Researcher: The target is a pyridoxamine 5'-phosphate oxidase-like protein: MQEVLKFLTENPTFYIATVEGNKPRVRPFGFVMEYEGKLWFCTNNQKNVYKQLRENPYFEICTASPDGRWIRLRGKAVFNSTPAAKAKALEVMPSLRKMYSVDDGIFEVFYVEDGEATFCSLTGESKTIKF

The starting antibody Fv, numbered sequentially along each chain, is: VH: QVQLVQSGAEVKKPGASVKVSCKASGYSSEGTLINWMRQAPGQGLEWMGWIALDDGLTKYADKFQGRVTFTLDTSISTAYMELSRLRSDDTAVYYCARAFTLTFANDYWGQGTLVTVSS VL: DVVMTQSPLSLPVTLGQPASISCRSSQSLLTPRPNTFLHWYLQKPGQSPQLLIYKVSNRFSGVPDRFSGSGSGTDFTLKISRVEAEDVGVYYCMQAQYFPDTFGQGTKLEIK

Predicted starting complex, target first:
Amino acid sequence: MQEVLKFLTENPTFYIATVEGNKPRVRPFGFVMEYEGKLWFCTNNQKNVYKQLRENPYFEICTASPDGRWIRLRGKAVFNSTPAAKAKALEVMPSLRKMYSVDDGIFEVFYVEDGEATFCSLTGESKTIKF
Amino acid sequence: QVQLVQSGAEVKKPGASVKVSCKASGYSSEGTLINWMRQAPGQGLEWMGWIALDDGLTKYADKFQGRVTFTLDTSISTAYMELSRLRSDDTAVYYCARAFTLTFANDYWGQGTLVTVSS
Amino acid sequence: DVVMTQSPLSLPVTLGQPASISCRSSQSLLTPRPNTFLHWYLQKPGQSPQLLIYKVSNRFSGVPDRFSGSGSGTDFTLKISRVEAEDVGVYYCMQAQYFPDTFGQGTKLEIK
């Protein structure tokens, strides 16, 4: 899990794919943290990605580093927007306070369950981590 | 190509309201903000707040909270800033600018709208 | 609010010479994440501001490589290696790390 956190933190524009019915949807995300032994992301309950993950919690994230390596992270989104988890997210990335607060009724956080990450490179070597 | 075109100059009396438009072209709404800034004559830039294009969420600087309202008309790709209860010290050039939530950098700016408040 | 203090406020420069502008924040812009939202703008006479440098050191599209940015924490610098006539105007730093976004007072660059 630490390798996943490191890669996403170092390549902070990463793309999350979700499903709307039987159609793929994708958009950029910029936040990741470790909290209470889990990998967490955030969103806004007014956005389509939130609605899509509530209907079908399975997602995949992809981003690449400048040196031609990339990650594919898949798992199940589990929303658990407790005040403590939201407060931790705002502490980790204070710029989120420009948009959100713990008690705004809008800010949502979720962690990954059944996470599987594959690290890939142009040389064809790959490494898979489960968590 | 991204372009932001603002409405023309306005002259207002104290106590009135003004509504400045900012028409954006060539934009994507996801993760995009329209910031509003102003610049009083001979002074620096002052941030007023932003509106998010994908969900309409707004944030206002404390100084303007209660006097300013940002709105969108997505059918014509236009953002609006309305400032009420105008005072003479609201005389300024008002700018809209695009930013992404990933950087909060204002990469394209409108041409500015001069609002003059005089008795 | 994070106060951004620029130095100098007036910068007369001989054409072809280097220029350097300092920007200091009242609190550190470091966070547990690697992005520092410190940006530089140029407002040429009679024009809207334009983005020069974003996130401390990244030149925006179309900005000549004679412009460079550096710094960390509370201290940031914009450098122009060889000033040209078209570089005249007011330079602003801005932090967008913490609410509310705040600008420095501006540095007026003039050719002497």

Modeller: All structures and effects of swaps discussed here are computed predictions, not measurements.

Researcher: Does light P34→F improve recognition of the target?

Modeller: No, predicted recognition worsens sharply. Light P34, in CDR-L1, rests against T9 on a target helix. With phenylalanine, the complex has no reliable modelled arrangement, so the cause is uncertain. The loop may need proline's rigidity, or lack room for a large ring.

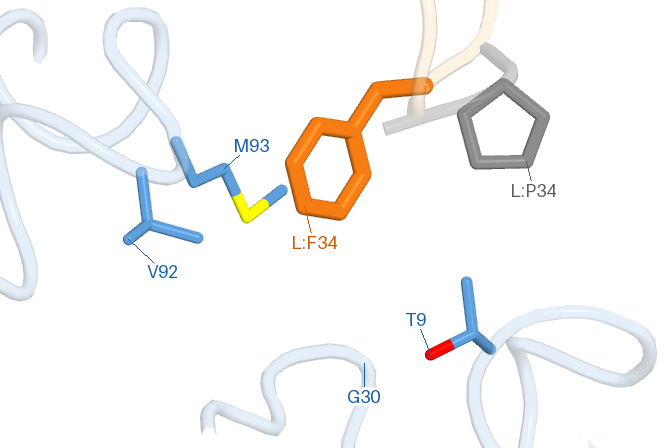
Light P34→F beside target T9, G30, V92 and M93, with the old side chain gray, the new one orange and target residues blue. These views use one predicted model apiece and draw its polar contacts as dashes; a bond that most other predictions lack is treated as absent in the text.

Researcher: Would heavy F104→N be preferred over the starting design?

Modeller: No, the starting design is predicted to bind far better. Heavy F104, in CDR-H3, lies against target K98 and M99. The asparagine design cannot be placed with confidence. A small polar amide is probably a poor substitute for a ring covering methionine and lysine's hydrocarbon stem.

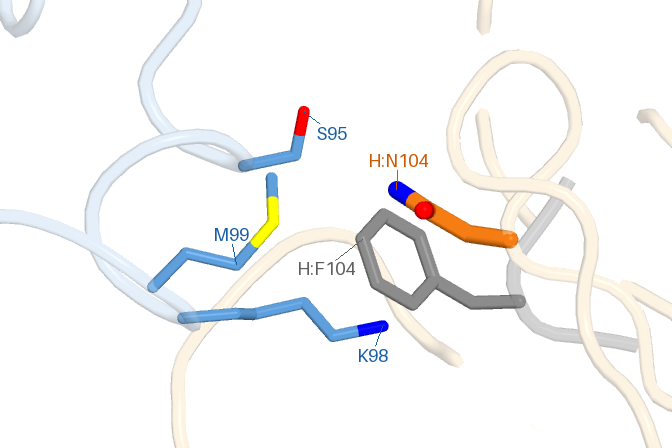
Heavy F104→N with target S95, K98 and M99.

Researcher: Light F99→G: keep or toss?

Modeller: Keep; predicted binding improves, making this the best design so far. Light F99, in CDR-L3, leans on target K98, whereas glycine only grazes it. Reduced contact doesn't itself explain the gain, but removing the ring may relieve crowding or let the loop settle around the lysine.

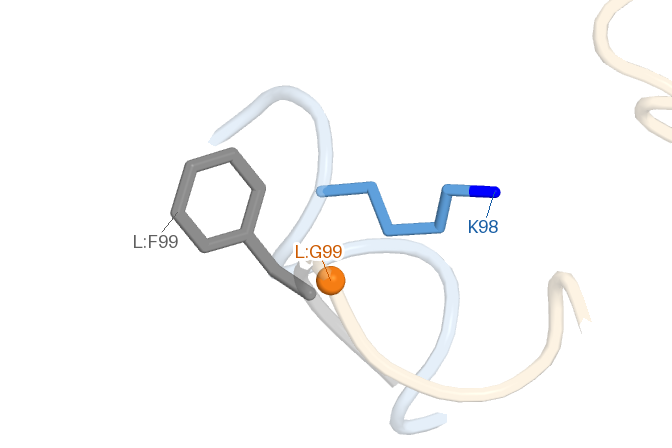
Light F99→G beside target K98.

Researcher: With that glycine in place, is heavy D55→Y affinity-enhancing, affinity-reducing or neutral?

Modeller: Neutral in the prediction, so it isn't adopted. Heavy D55, in CDR-H2, hydrogen-bonds to target N44, touches Q46 and forms a salt bridge with K47. Tyrosine keeps a hydrogen bond to N44 and lies against all three. The added packing may offset the lost charge pair.

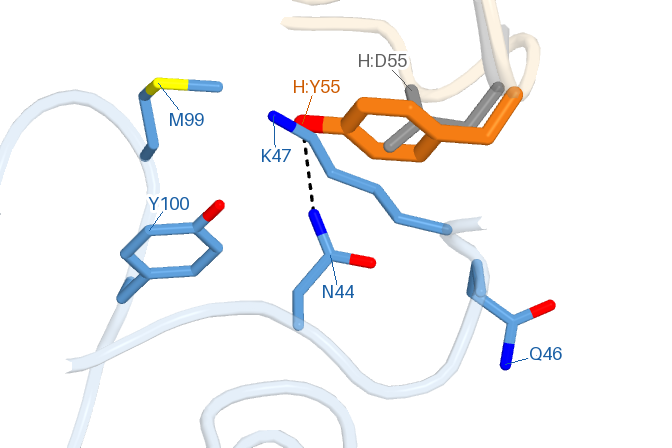
Heavy D55→Y with target N44, Q46, K47, M99 and Y100.

Researcher: How would you categorise light T31→V?

Modeller: As neutral for predicted affinity, so threonine stays. Both of these similarly shaped side chains meet target P94 from CDR-L1, suggesting the hydroxyl is dispensable. Elsewhere, light P32 loses contact with target V92, and light Y98 with target P94, at no evident net cost.

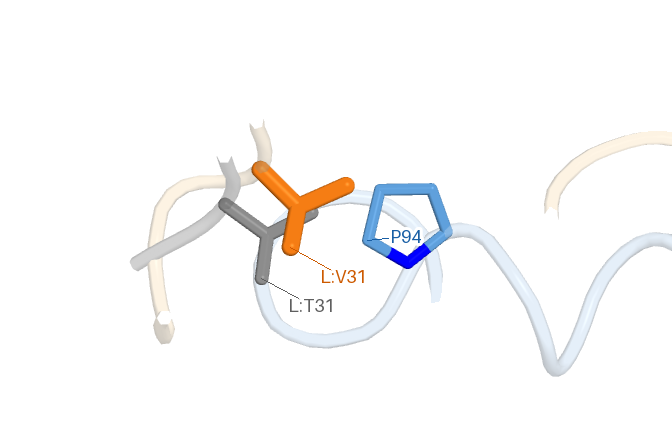
Light T31→V next to target P94.

Researcher: Would heavy D55→T tighten or loosen the grip?

Modeller: It is predicted to tighten it, and joins light G99 in the best design so far. Threonine gives up aspartate's hydrogen bond to target N44 and salt bridge with K47, and simply sits against Q46 and K47. Light R33 also gains contact with target T9. A compact fit against this target loop seems to matter more here than charge.

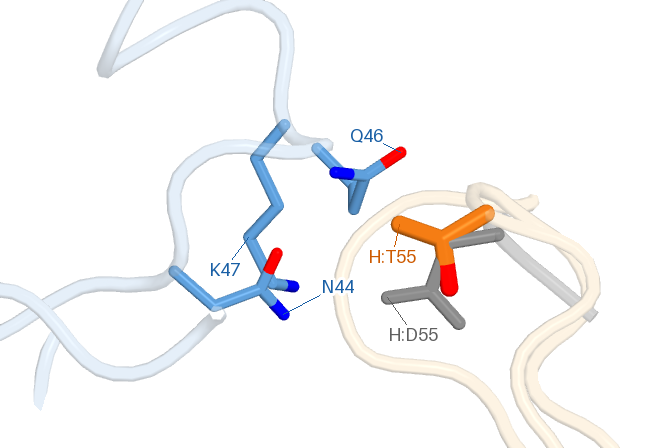
Heavy D55→T with target N44, Q46 and K47.

Researcher: Does light D101→L confer better recognition?

Modeller: No, modelled recognition becomes far worse. Light D101, in CDR-L3, forms a salt bridge with target K98. Leucine still reaches the lysine but cannot balance its charge. Surrounding a charged group while removing its partner is generally costly, which likely explains the drop.

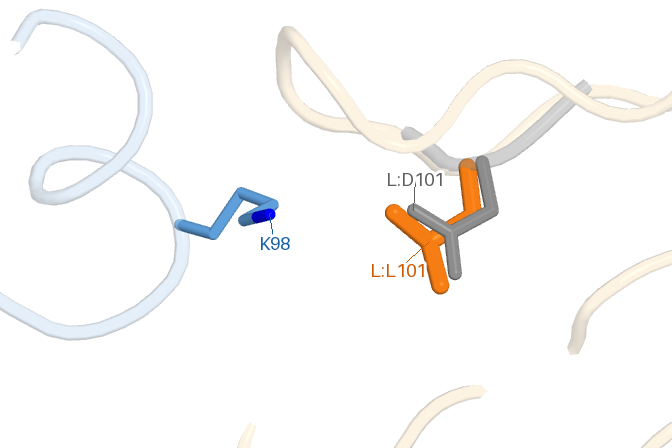
Light D101→L beside target K98.

Researcher: Would light G99→E be preferred over the best design so far?

Modeller: No, the glycine version is expected to bind better. Glycine just brushes target K98, and glutamate makes only glancing contact with R97 and K98, forming no salt bridge despite their positive charges. Since glycine beats both phenylalanine and glutamate, this position may favor minimal bulk or backbone freedom.

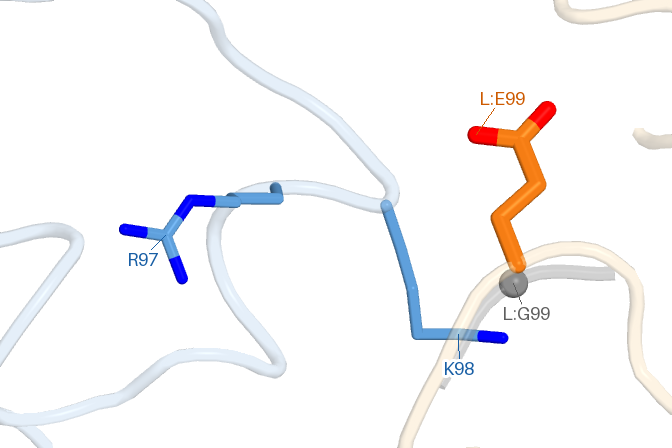
Light G99→E with target R97 and K98.

Researcher: Heavy D54→E: keep or toss, binding-wise?

Modeller: Either; predicted binding is about the same, and aspartate stays. Heavy D54, in CDR-H2, makes a salt bridge with target K47. The longer glutamate instead rests against K47 and hydrogen-bonds to target N48, at both its backbone and side chain. That appears to be an even trade.

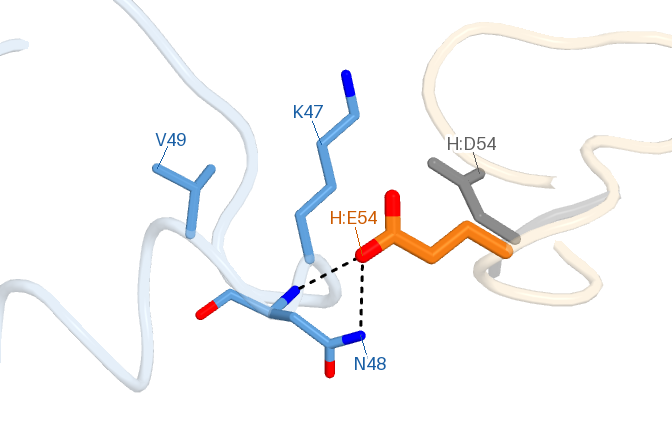
Heavy D54→E with target K47, N48 and V49.

Researcher: Classify heavy F104→R: affinity-enhancing, affinity-reducing or neutral?

Modeller: Strongly affinity-reducing, by prediction. Phenylalanine covers target K98 and M99, while the arginine design yields no trustworthy binding geometry. A positive charge near that lysine may be unwelcome, but asparagine also does badly, so losing the hydrophobic ring is the likelier shared cause.

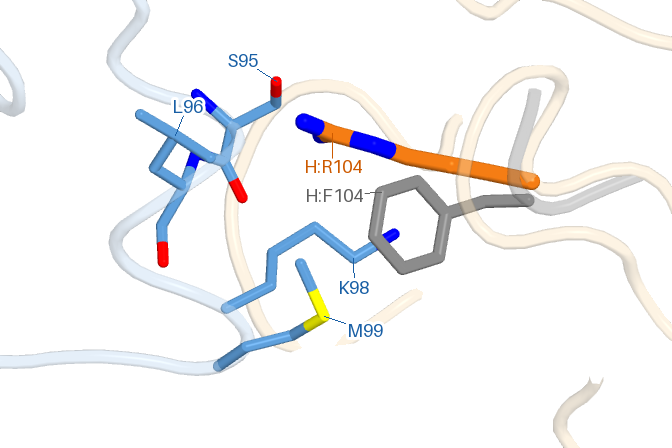
Heavy F104→R, laid onto the earlier design's pose, with target S95, L96, K98 and M99.

Researcher: Which category does heavy T55→W fall into?

Modeller: It reduces predicted affinity, so threonine remains. Threonine touches target Q46 and K47. Tryptophan spreads across target N44, Q46, M99, Y100 and I106, but leaves K47, and heavy L57 loses its contact with I106. Tyrosine only matches aspartate at this position, and the still larger tryptophan may displace a useful neighbor.

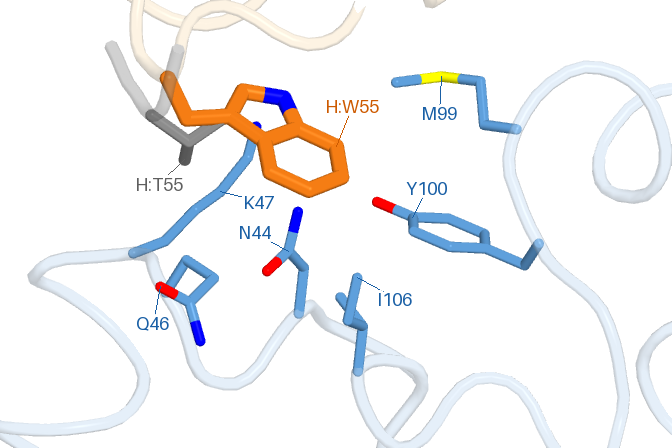
Heavy T55→W among target N44, Q46, K47, M99, Y100 and I106.

Researcher: Would light A96→G tighten or loosen the hold on the target?

Modeller: Neither, according to the prediction, so alanine is retained. Light A96, in CDR-L3, hydrogen-bonds to target K98 through its own backbone, and glycine does the same. The methyl group apparently adds little.

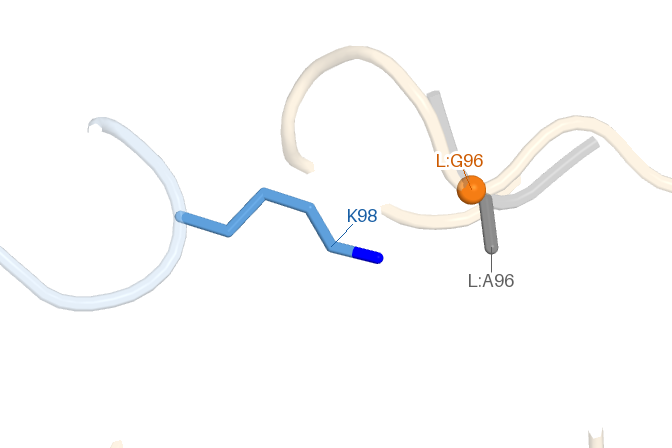
Light A96→G next to target K98.

Researcher: Does heavy T101→F improve recognition?

Modeller: Yes, predicted recognition improves, and the swap joins light G99 and heavy T55 in the best design so far. Both residues contact target M99 from CDR-H3, but an aromatic ring plausibly suits methionine's nonpolar, sulfur-containing side chain better. The gain comes even though heavy L102 loses contact with target P28, and light R33 with target T9.

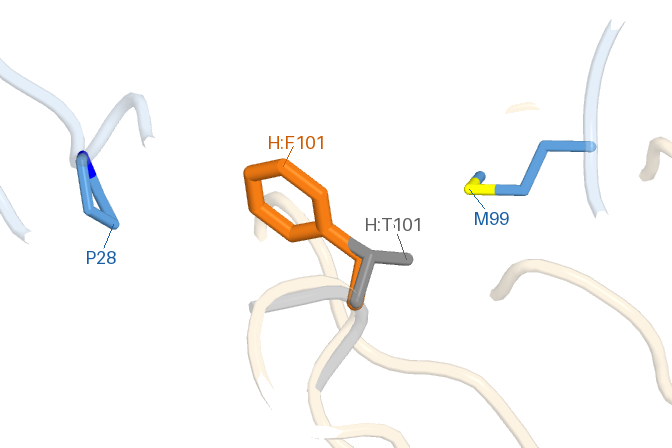
Heavy T101→F with target P28 and M99.

Researcher: Would heavy D54→Y be preferred over that design?

Modeller: No, the aspartate version is predicted to bind far better. Its salt bridge with target K47 disappears, and tyrosine finds no consistent partner. Heavy E30 also loses contact with target R27, and its own salt bridge to K47 becomes simple packing, although heavy L102 regains target P28. Unlike glutamate, tyrosine seems to offer this loop nothing in exchange.

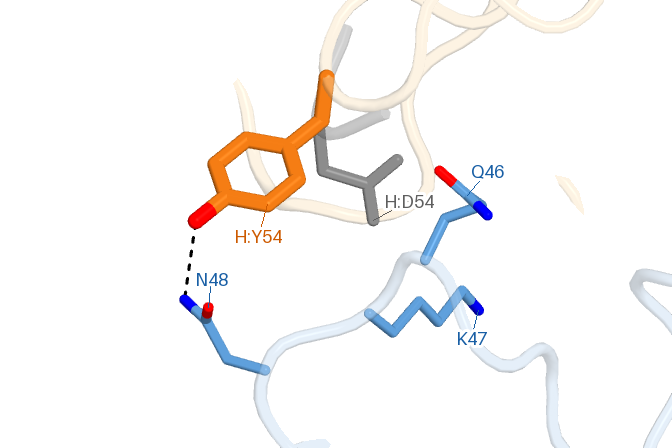
Heavy D54→Y with target Q46, K47 and N48.

Researcher: Which design is best overall?

Modeller: The one carrying light F99→G + heavy D55→T + heavy T101→F. It is predicted to bind far better than the start, with a confidently modelled interface.

Its sequence is: VH: QVQLVQSGAEVKKPGASVKVSCKASGYSSEGTLINWMRQAPGQGLEWMGWIALDTGLTKYADKFQGRVTFTLDTSISTAYMELSRLRSDDTAVYYCARAFFLTFANDYWGQGTLVTVSS VL: DVVMTQSPLSLPVTLGQPASISCRSSQSLLTPRPNTFLHWYLQKPGQSPQLLIYKVSNRFSGVPDRFSGSGSGTDFTLKISRVEAEDVGVYYCMQAQYGPDTFGQGTKLEIK

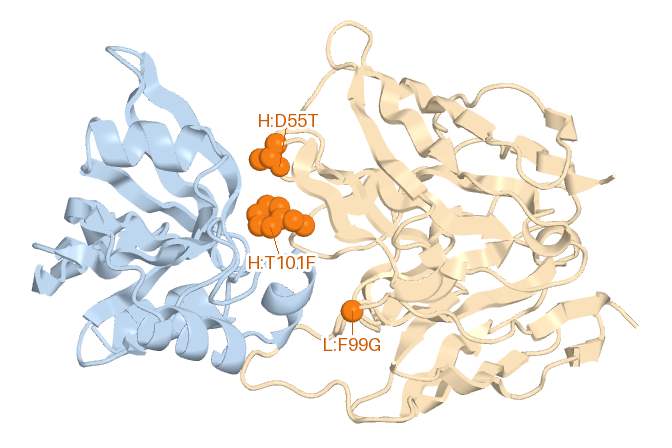
The whole final complex, with the target pale blue, the binder pale orange and side chains that differ from the start as orange spheres.

Researcher: What does this target want from a binder?

Modeller: The predictions favor a close fit around target K98 and M99. The lysine takes a negative charge from light D101 and a backbone hydrogen bond from light 96, where alanine or glycine serves. Next to it, light 99 does best as glycine among the residues tried. The methionine favors aromatic neighbors in heavy F101 and F104; heavy W50 also touches it but is untested.

At the target's Q46 to N48 loop, the predictions favor an acidic residue at heavy 54 and a compact threonine at heavy 55. In CDR-L1, they favor keeping proline at light 34, while light 31 accepts threonine or valine.

They argue against asparagine or arginine at heavy 104, leucine at light 101, and glutamate or phenylalanine at light 99. Large rings are not a general remedy either: phenylalanine at light 34, tyrosine at heavy 54 and tryptophan at heavy 55 all weaken predicted binding.